Side-chain requirements of a minibinder against emperor penguin myoglobin

A surface that mixes nonpolar side chains with acids and bases poses two problems at once: a binder must shield the nonpolar groups from water while leaving each charge either solvated or paired. The site considered here, on myoglobin from the emperor penguin (Aptenodytes forsteri), is such a surface. The structures and outcomes that follow are all computed predictions, and none has been verified by measurement.

The target sequence is: GLNDQEWQQVLTMWGKVESDLAGHGHAVLMRLFKSHPETMDRFDKFRGLKTPDEMRGSEDMKKHGVTVLTLGQILKKKGHHEAELKPLSQTHATKHKVPVKYLEFISEAIMKVIAQKHASNFGADAQEAMKKALELFRNDMASKYKEFGFQG

The starting design, a 66-residue minibinder, is: GLRAVLQRLAAALGAPSFAQLKYYFDAMSDDPEERREAARYWRREAPRFSPEARRILEEFLRELEQ

Folding the sequences together gives this model.
């Protein structure tokens, strides 16, 4: 798990993300689709977007980016996130069928967007702390997937 | 420019395959190696398209390879 200093670094950085959730979330989706275009299969409402410029201009992607980054509510629980994680894991396992691998891809995209936008405040210690927090999230999601019978 | 031709190509080809989407992204990349990979992909695929779509694709390749 993370110690108090590591959680402080995560939440300090997440405060900067929250100054522009739509911008950060949109950038995360752009990186996700650039790096792993197959993940578009899980986003039916984006099927009409044919080009990177259409995706860049999409208000629906900006709105969904905010939803993706509601992850911050889980991070603020500093690992005590059972109540928040349960409904999220259930919908991802049963309705959206989002494999753990795609959660890894989203985590990578989050790390790269933060590094790009906040390089001067995202040094090695902060990067390691955020990586650990995202890994904790993914591991707990994977455990819930097993409880629901989803291999993920 | 490249972006305008890309838009016309996408309109002609319709909904992209995952490979087409990847190589639209690579065509717009700041990384020259990614742009070269996109050029190789699109050149290889050109014979599969109608003459009309192929003309747009040839314009796209000229822009991409500059």
């Amino acid at each position: 798990g993370l110690n108090d200093q590591e959680w402080q670094q995560v939440l300090t950085m997440w405060g900067k993300v929250e100054s522009d959730l739509a911008g950060h979330g949109h950038a995360v989706l752009m990186r996700l689709f650039k790096s792993h275009p197959e993940t578009m299969d899980r986003f039916d409402k984006f099927r009409g977007l044919k080009t990177p410029d259409e995706m860049r201009g999409s208000e629906d992607m900006k709105k969904h980016g905010v939803t993706v980054l509601t992850l911050g509510q889980i991070l603020k629980k500093k690992g005590h996130h059972e109540a928040e994680l349960k409904p999220l894991s259930q919908t991802h396992a049963t309705k959206h069928k989002v494999p753990v691998k795609y959660l890894e891809f989203i985590s990578e995209a989050i790390m790269k967007v933060i590094a790009q936008k906040h390089a001067s405040n995202f040094g090695a210690d902060a990067q390691e702390a955020m990586k650990k927090a995202l890994e904790l999230f993914r591991n707990d999601m994977a455990s819930k997937y097993k409880e629901f019978g989803f291999q993920g | 420019g490249l972006r305008a031709v890309l838009q016309r190509l996408a309109a002609a080809l319709g909904a992209p395959s995952f490979a087409q989407l990847k190589y639209y992204f690579d065509a717009m990349s700041d990384d020259p190696e990614e742009r070269r990979e996109a050029a190789r992909y699109w050149r290889r695929e050109a014979p599969r398209f109608s003459p009309e779509a192929r003309r747009i694709l040839e314009e796209f390749l000229r822009e991409l390879e500059q």

In the starting complex, the binder's second helix supplies most of the packing. Its Phe25 lies against target Met30, Phe33, Lys34, Pro52 and Met55, its Leu21 against target Pro37 and Met55, and its Phe18 against target Pro37, Glu38 and Asp41. Tyr24 and Met28 of the same helix both meet target Pro52. From the first helix, Arg3 forms a salt bridge with target Asp53, and Leu6 rests on target Thr51. Binder Pro16, in the loop between these helices, contacts target Lys50, while Glu34 of the third helix pairs with target Lys34. Each round applies one or more swaps to the parent, meaning the best design so far, and is judged against it.

In the first round the binder carries A10G+A15E, and its predicted interaction with the target is weaker than the parent's. Binder Ala10, in the first helix, only grazes target Lys50 and Thr51, and Ala15 in the following loop grazes the same lysine. The variant cannot be placed reliably on the target, so its contacts are unknown. Glycine may loosen the helix, although the paired swaps cannot be separated here. Neither is kept.

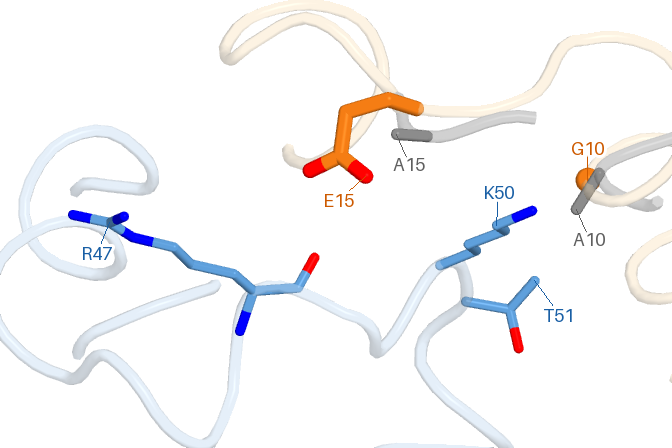
The A10G+A15E swaps, with old side chains in gray, new ones in orange, and target Arg47, Lys50 and Thr51 in blue. Here and below, any dashes link polar atoms that lie close in one sampled model; a bond that most other predictions lack is treated as absent in the text.

Within the binder, the A15E+M28T change increases predicted affinity for the target. Binder Glu15 lightly contacts target Arg47 as well as Lys50, while Thr28 only brushes the target Pro52 on which methionine rested. Elsewhere, binder Gln7 gains packing against target Thr51. An acid near two basic residues is plausibly favorable even without a salt bridge, but neither swap is tested alone, and A15E also belonged to the weaker first variant. The pair is carried forward together as the new parent.

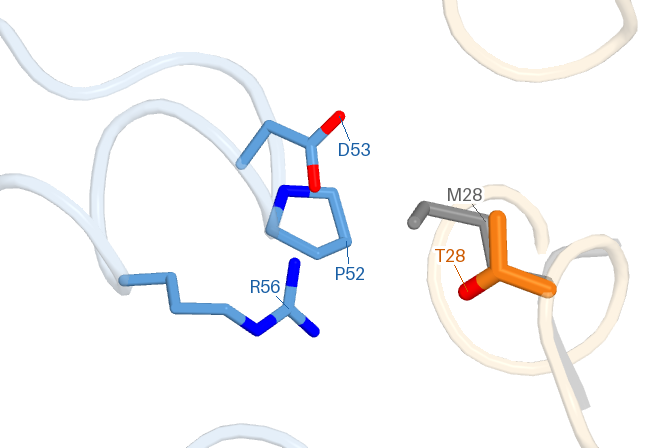
The M28T swap beside target Pro52, Asp53 and Arg56.

When A10Y is applied, contact with the target is expected to weaken greatly. The binder's alanine sits at the fringe of target Lys50 and Thr51, and with tyrosine there no dependable binding arrangement emerges. A large ring probably lacks room. Together with the glycine variant, this suggests that the position suits a small residue that favors a helix, and Ala10 stays.

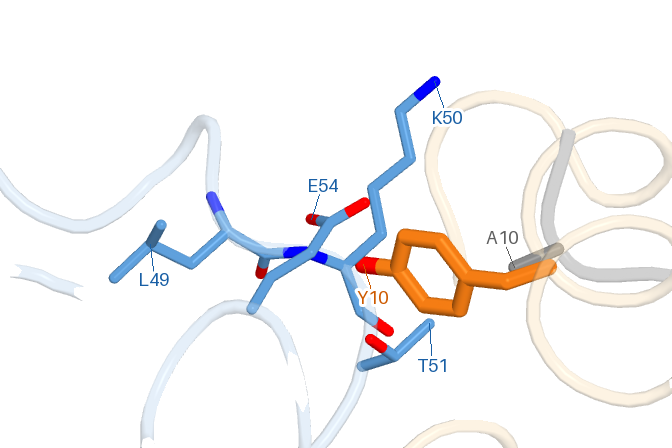
The A10Y variant laid onto the parent's pose, with target Leu49, Lys50, Thr51 and Glu54.

Carrying R3W+F25L, the binder forms a modelled interaction far weaker than that of the parent. Tryptophan cannot reproduce the salt bridge from binder Arg3 to target Asp53, and leucine offers less surface than binder Phe25 to the patch around target Met30, Phe33 and Met55. Either loss could explain why the variant has no well-defined position on the target. The pair is discarded.

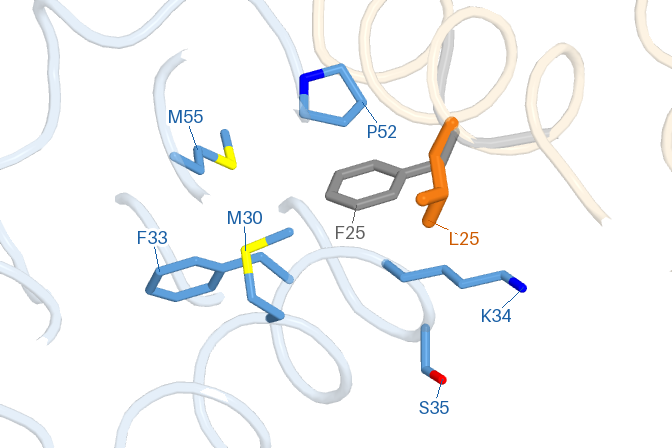
The F25L swap superimposed on the parent's pose, among target Met30, Phe33, Lys34, Ser35, Pro52 and Met55.

The L6V+K22A change sharply decreases the binder's computed affinity. In the parent, Leu6 lies against target Thr51, and Lys22 of the second helix skims target Pro37; the variant's contacts cannot be assigned. Valine is shorter than leucine and less suited to a helix, so it may undermine the packing on the threonine, but removal of the lysine's charge could also contribute. The parent is retained.

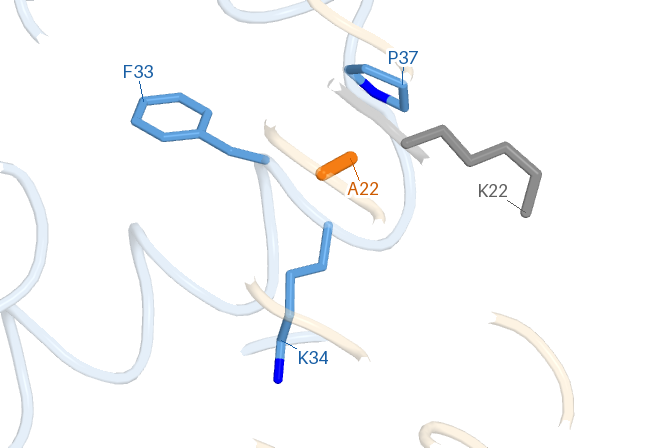
The K22A swap near target Phe33, Lys34 and Pro37.

With Q7H+F25W applied, binding is predicted to weaken. Binder Gln7, in the first helix, rests on target Thr51 and hydrogen bonds to both it and target Glu54, a geometry that the more rigid histidine may not match. Tryptophan, meanwhile, may be too bulky for the patch that binder Phe25 covers. No trustworthy complex is available to distinguish these explanations, and both swaps are dropped.

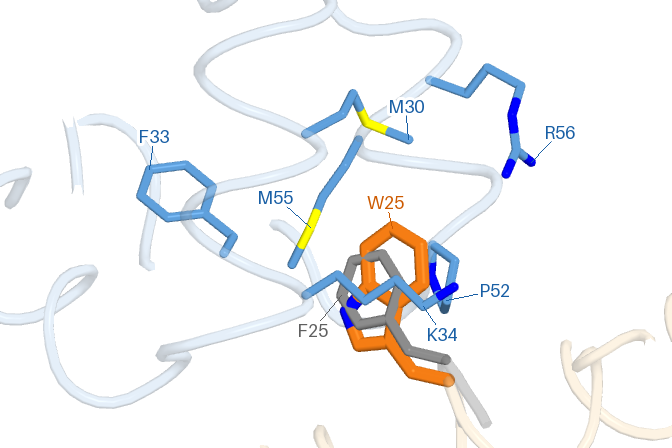
The F25W swap among target Met30, Phe33, Lys34, Pro52, Met55 and Arg56.

The binder bearing P16D+S17D has a much weaker predicted interaction than the parent. In the binder's loop, Pro16 leans on target Lys50, whereas Ser17 has no consistent partner. Aspartates might seem to complement the lysine, yet the variant finds no clear binding mode. Losing proline's rigidity and nonpolar ring may be responsible, as may repulsion among consecutive acids at binder positions 15 to 17. The loop stays as it was.

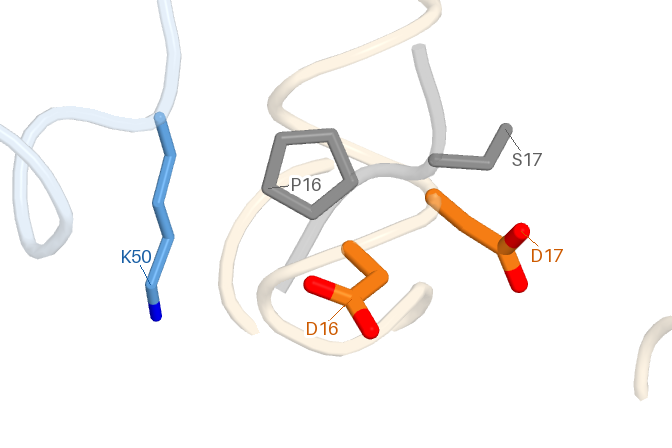
The P16D+S17D variant laid onto the parent's pose beside target Lys50.

In the next round, R3Y+G14Q greatly lowers the expected affinity. The parent's Arg3 pairs with target Asp53, and its loop residue Gly14 makes glancing contact with target Lys50, but the variant's placement is uncertain. Once again a large loss accompanies removal of the arginine, although glutamine could also strain a turn that relies on glycine's flexibility. Neither swap is adopted.

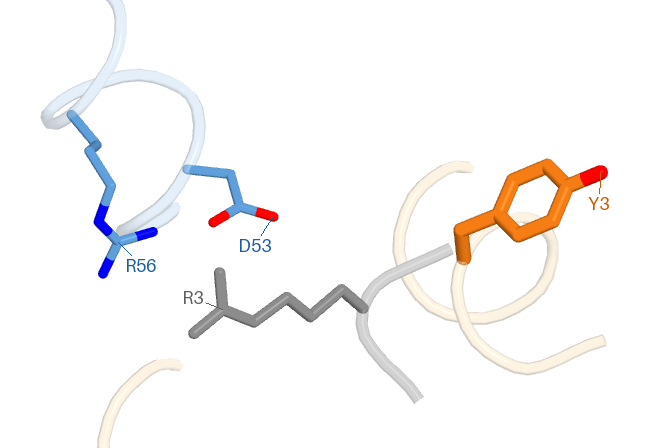
The R3Y swap overlaid on the parent's pose, with target Asp53 and Arg56.

When Y24L is introduced, the modelled association weakens severely. Binder Tyr24 lies against target Pro52, and the leucine variant yields no convincing complex. Aromatic faces associate favorably with proline rings, so the likely inference is that this contact needs a broad, flat side chain and that hydrophobicity alone is insufficient. Tyr24 is retained.

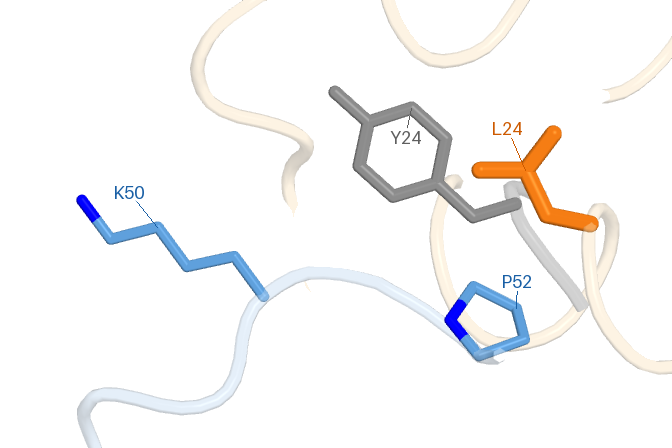
The Y24L swap next to target Lys50 and Pro52.

Carrying L21I, the binder is predicted to interact more strongly with the target than the parent does. Leucine at this second-helix position contacts target Pro37 and Met55, whereas isoleucine keeps Pro37 and meets Met40 in place of Met55. Because the two side chains are isomers, the gain probably reflects shape, with a branch nearer the backbone fitting this nonpolar surface better. L21I joins the parent.

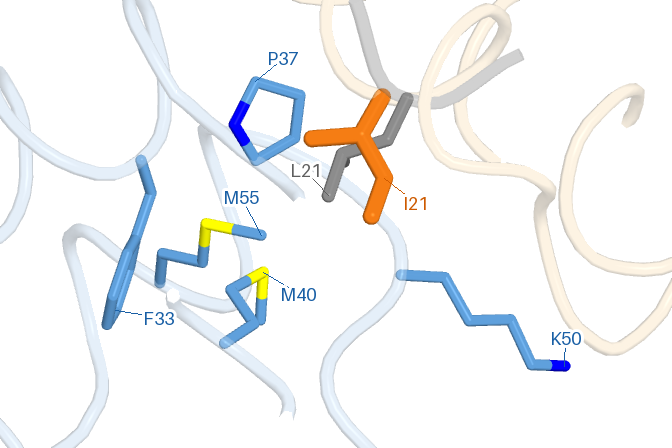
The L21I swap with target Phe33, Pro37, Met40, Lys50 and Met55.

The P16I+E34D change causes a large decrease in computed affinity. It alters both the binder proline that rests on target Lys50 and the binder glutamate that pairs with target Lys34, and it leaves the bound geometry unresolved. Isoleucine is nonpolar but lacks proline's backbone constraint, while aspartate keeps the charge with a shorter reach. Either difference may matter, and the pair is set aside.

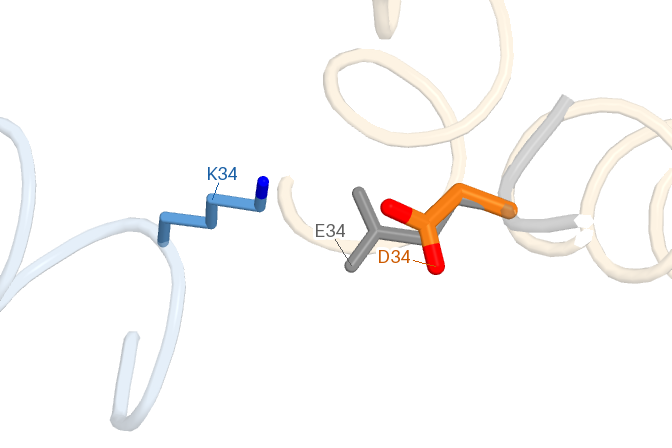
The binder's E34D swap laid onto the parent's pose, with target Lys34.

Once R3E is applied, contact with the target is expected to become far weaker. Binder Arg3 bridges to target Asp53 but also lies near the like charge of target Arg56, so an acid could in principle exchange one partner for the other. No credible bound arrangement results, however. This single swap suggests that pairing with the aspartate outweighs any repulsion from the target's arginine, in agreement with the earlier variants at this position. Arg3 stays.

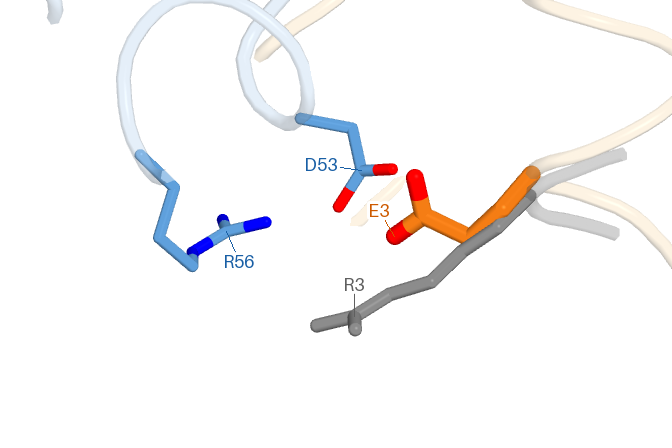
The R3E swap near target Asp53 and Arg56.

With Q7M+F25W, the binder forms a predicted interaction much weaker than the parent's. Methionine cannot replace the hydrogen bonds from binder Gln7 to target Thr51 and Glu54, and tryptophan again enlarges the ring facing the target's nonpolar patch. The variant cannot be positioned with confidence and is dropped. Its loss exceeds that of Q7H+F25W, perhaps because histidine retains some polarity, but the two rounds have different parents.

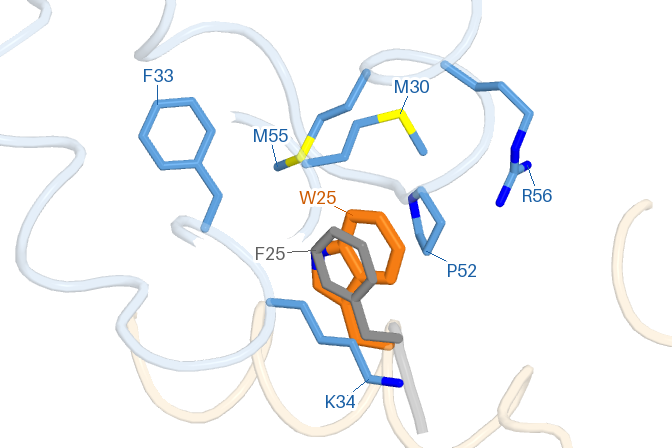
The F25W swap of this round, with target Met30, Phe33, Lys34, Pro52, Met55 and Arg56.

Within the binder, E34V steeply reduces modelled affinity for the target. The third-helix glutamate forms a salt bridge with target Lys34, which valine cannot do, and no settled complex is obtained. The lost charge pair is the simplest explanation, though valine's modest helix propensity may add to it. The glutamate is kept.

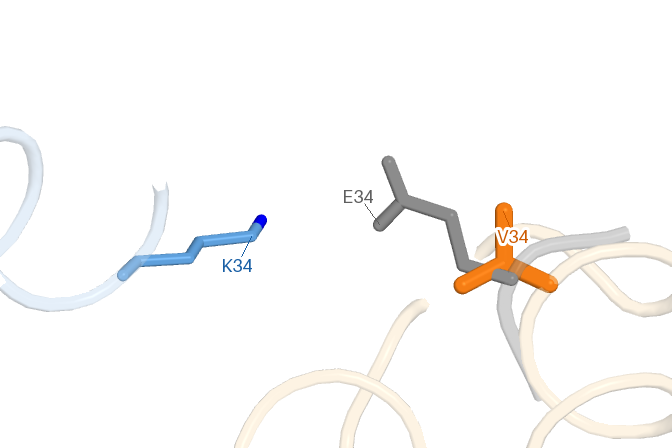
The binder's E34V swap beside target Lys34.

When F18P is applied, binding is predicted to strengthen greatly. Binder Phe18 lies against target Pro37, Glu38 and Asp41, and proline preserves the contacts with Pro37 and Glu38 while giving up Asp41. A smaller ring may leave these target acids better hydrated. The position also lies at the start of the second helix, where proline is well accommodated and can stiffen the backbone. Both reasons are inferences, since the contacts alone do not explain so large a gain. F18P enters the parent.

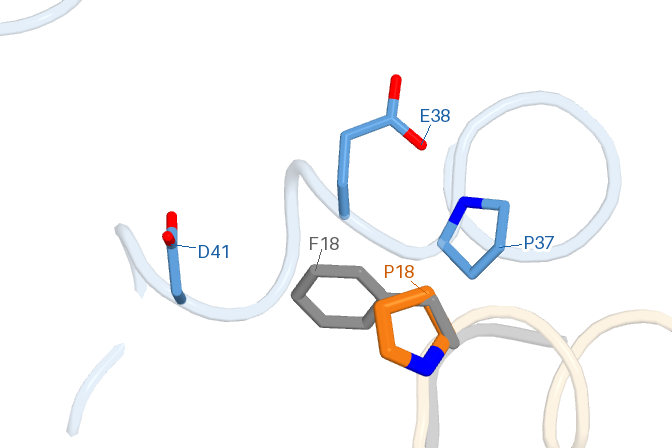
The F18P swap with target Pro37, Glu38 and Asp41.

Carrying F25I, the binder has a far weaker computed interaction than the parent. Binder Phe25 spans target Met30, Phe33, Lys34, Pro52 and Met55, whereas the isoleucine variant has no reliable placement. A compact, branched side chain presumably cannot cover the same area as a flat ring, a reading consistent with the earlier variant containing F25L. The swap is rejected.

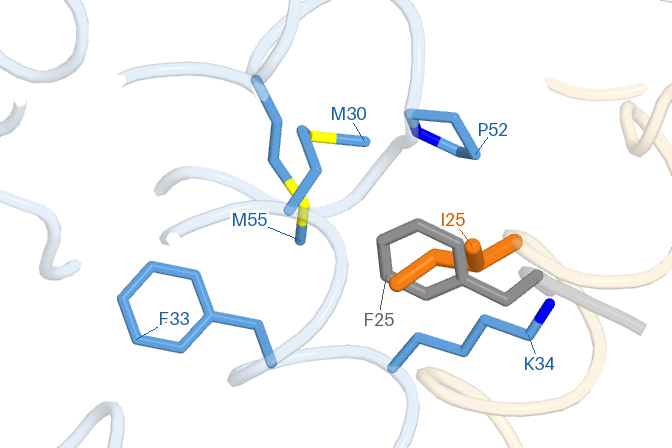
The F25I swap among target Met30, Phe33, Lys34, Pro52 and Met55.

The K22E change decreases the binder's predicted affinity. Lysine and glutamate at binder position 22 both make only marginal contact with target Pro37, so the contacts do not account for the difference. A longer-range effect of reversing the charge is possible. The parent keeps Lys22.

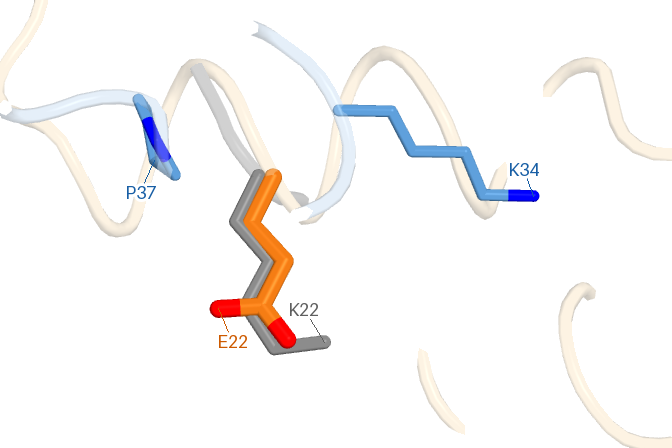
The K22E swap near target Lys34 and Pro37.

With F25Y in place, contact with the target is expected to weaken drastically. Tyrosine retains the ring that binder Phe25 sets against target Met30, Phe33 and Met55, yet the variant gives no dependable complex. Its added hydroxyl probably crowds the patch or is buried without a hydrogen-bonding partner. Since variants with leucine, isoleucine and tryptophan also fare worse, the site appears to select for both the shape and the nonpolar character of phenylalanine, which is retained.

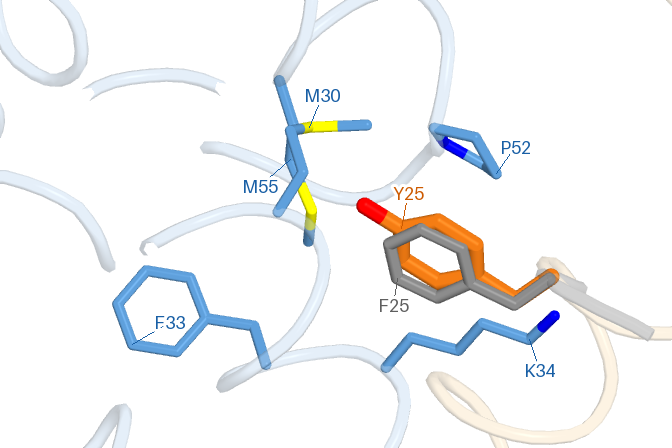
The F25Y swap with target Met30, Phe33, Lys34, Pro52 and Met55.

The best design of the series carries A15E+F18P+L21I+M28T. Its interface is modelled with confidence, and it is predicted to bind far more strongly than the starting design.

Its sequence is: GLRAVLQRLAAALGEPSPAQIKYYFDATSDDPEERREAARYWRREAPRFSPEARRILEEFLRELEQ

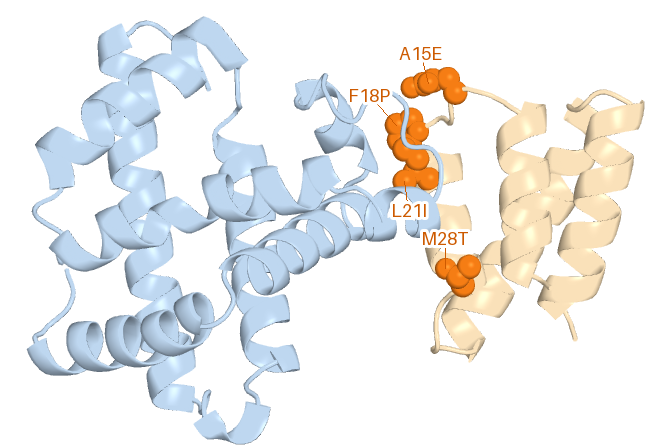
The whole final complex, with the target in pale blue, the binder in pale orange, and the side chains changed by A15E+F18P+L21I+M28T as orange spheres.

Against this target, the predictions favor a closely fitted, largely nonpolar face on the binder's second helix. They call for phenylalanine at position 25 over target Met30, Phe33, Lys34, Pro52 and Met55, tyrosine at 24 against target Lys50 and Pro52, and isoleucine at 21 against target Pro37 and Met40. At position 18, beside target Pro37 and Glu38, proline is strongly preferred to phenylalanine.

Around that face, they favor salt bridges from binder Arg3 to target Asp53 and from binder Glu34 to target Lys34, along with a small alanine at position 10 next to target Lys50. Support for the other contacts comes only from paired swaps and is less certain: binder Leu6 on target Thr51, binder Gln7 hydrogen bonded to target Thr51 and Glu54, binder Pro16 on target Lys50, and the binder's combination of Glu15 with Thr28. The changes the predictions disfavor in the binder are removing or reversing a salt-bridging charge, exchanging the aromatic ring at 24 or 25 for an aliphatic chain, adding bulk or polarity at 25, placing a large ring at 10, and introducing an acid at 22 or a pair of acids at 16 and 17.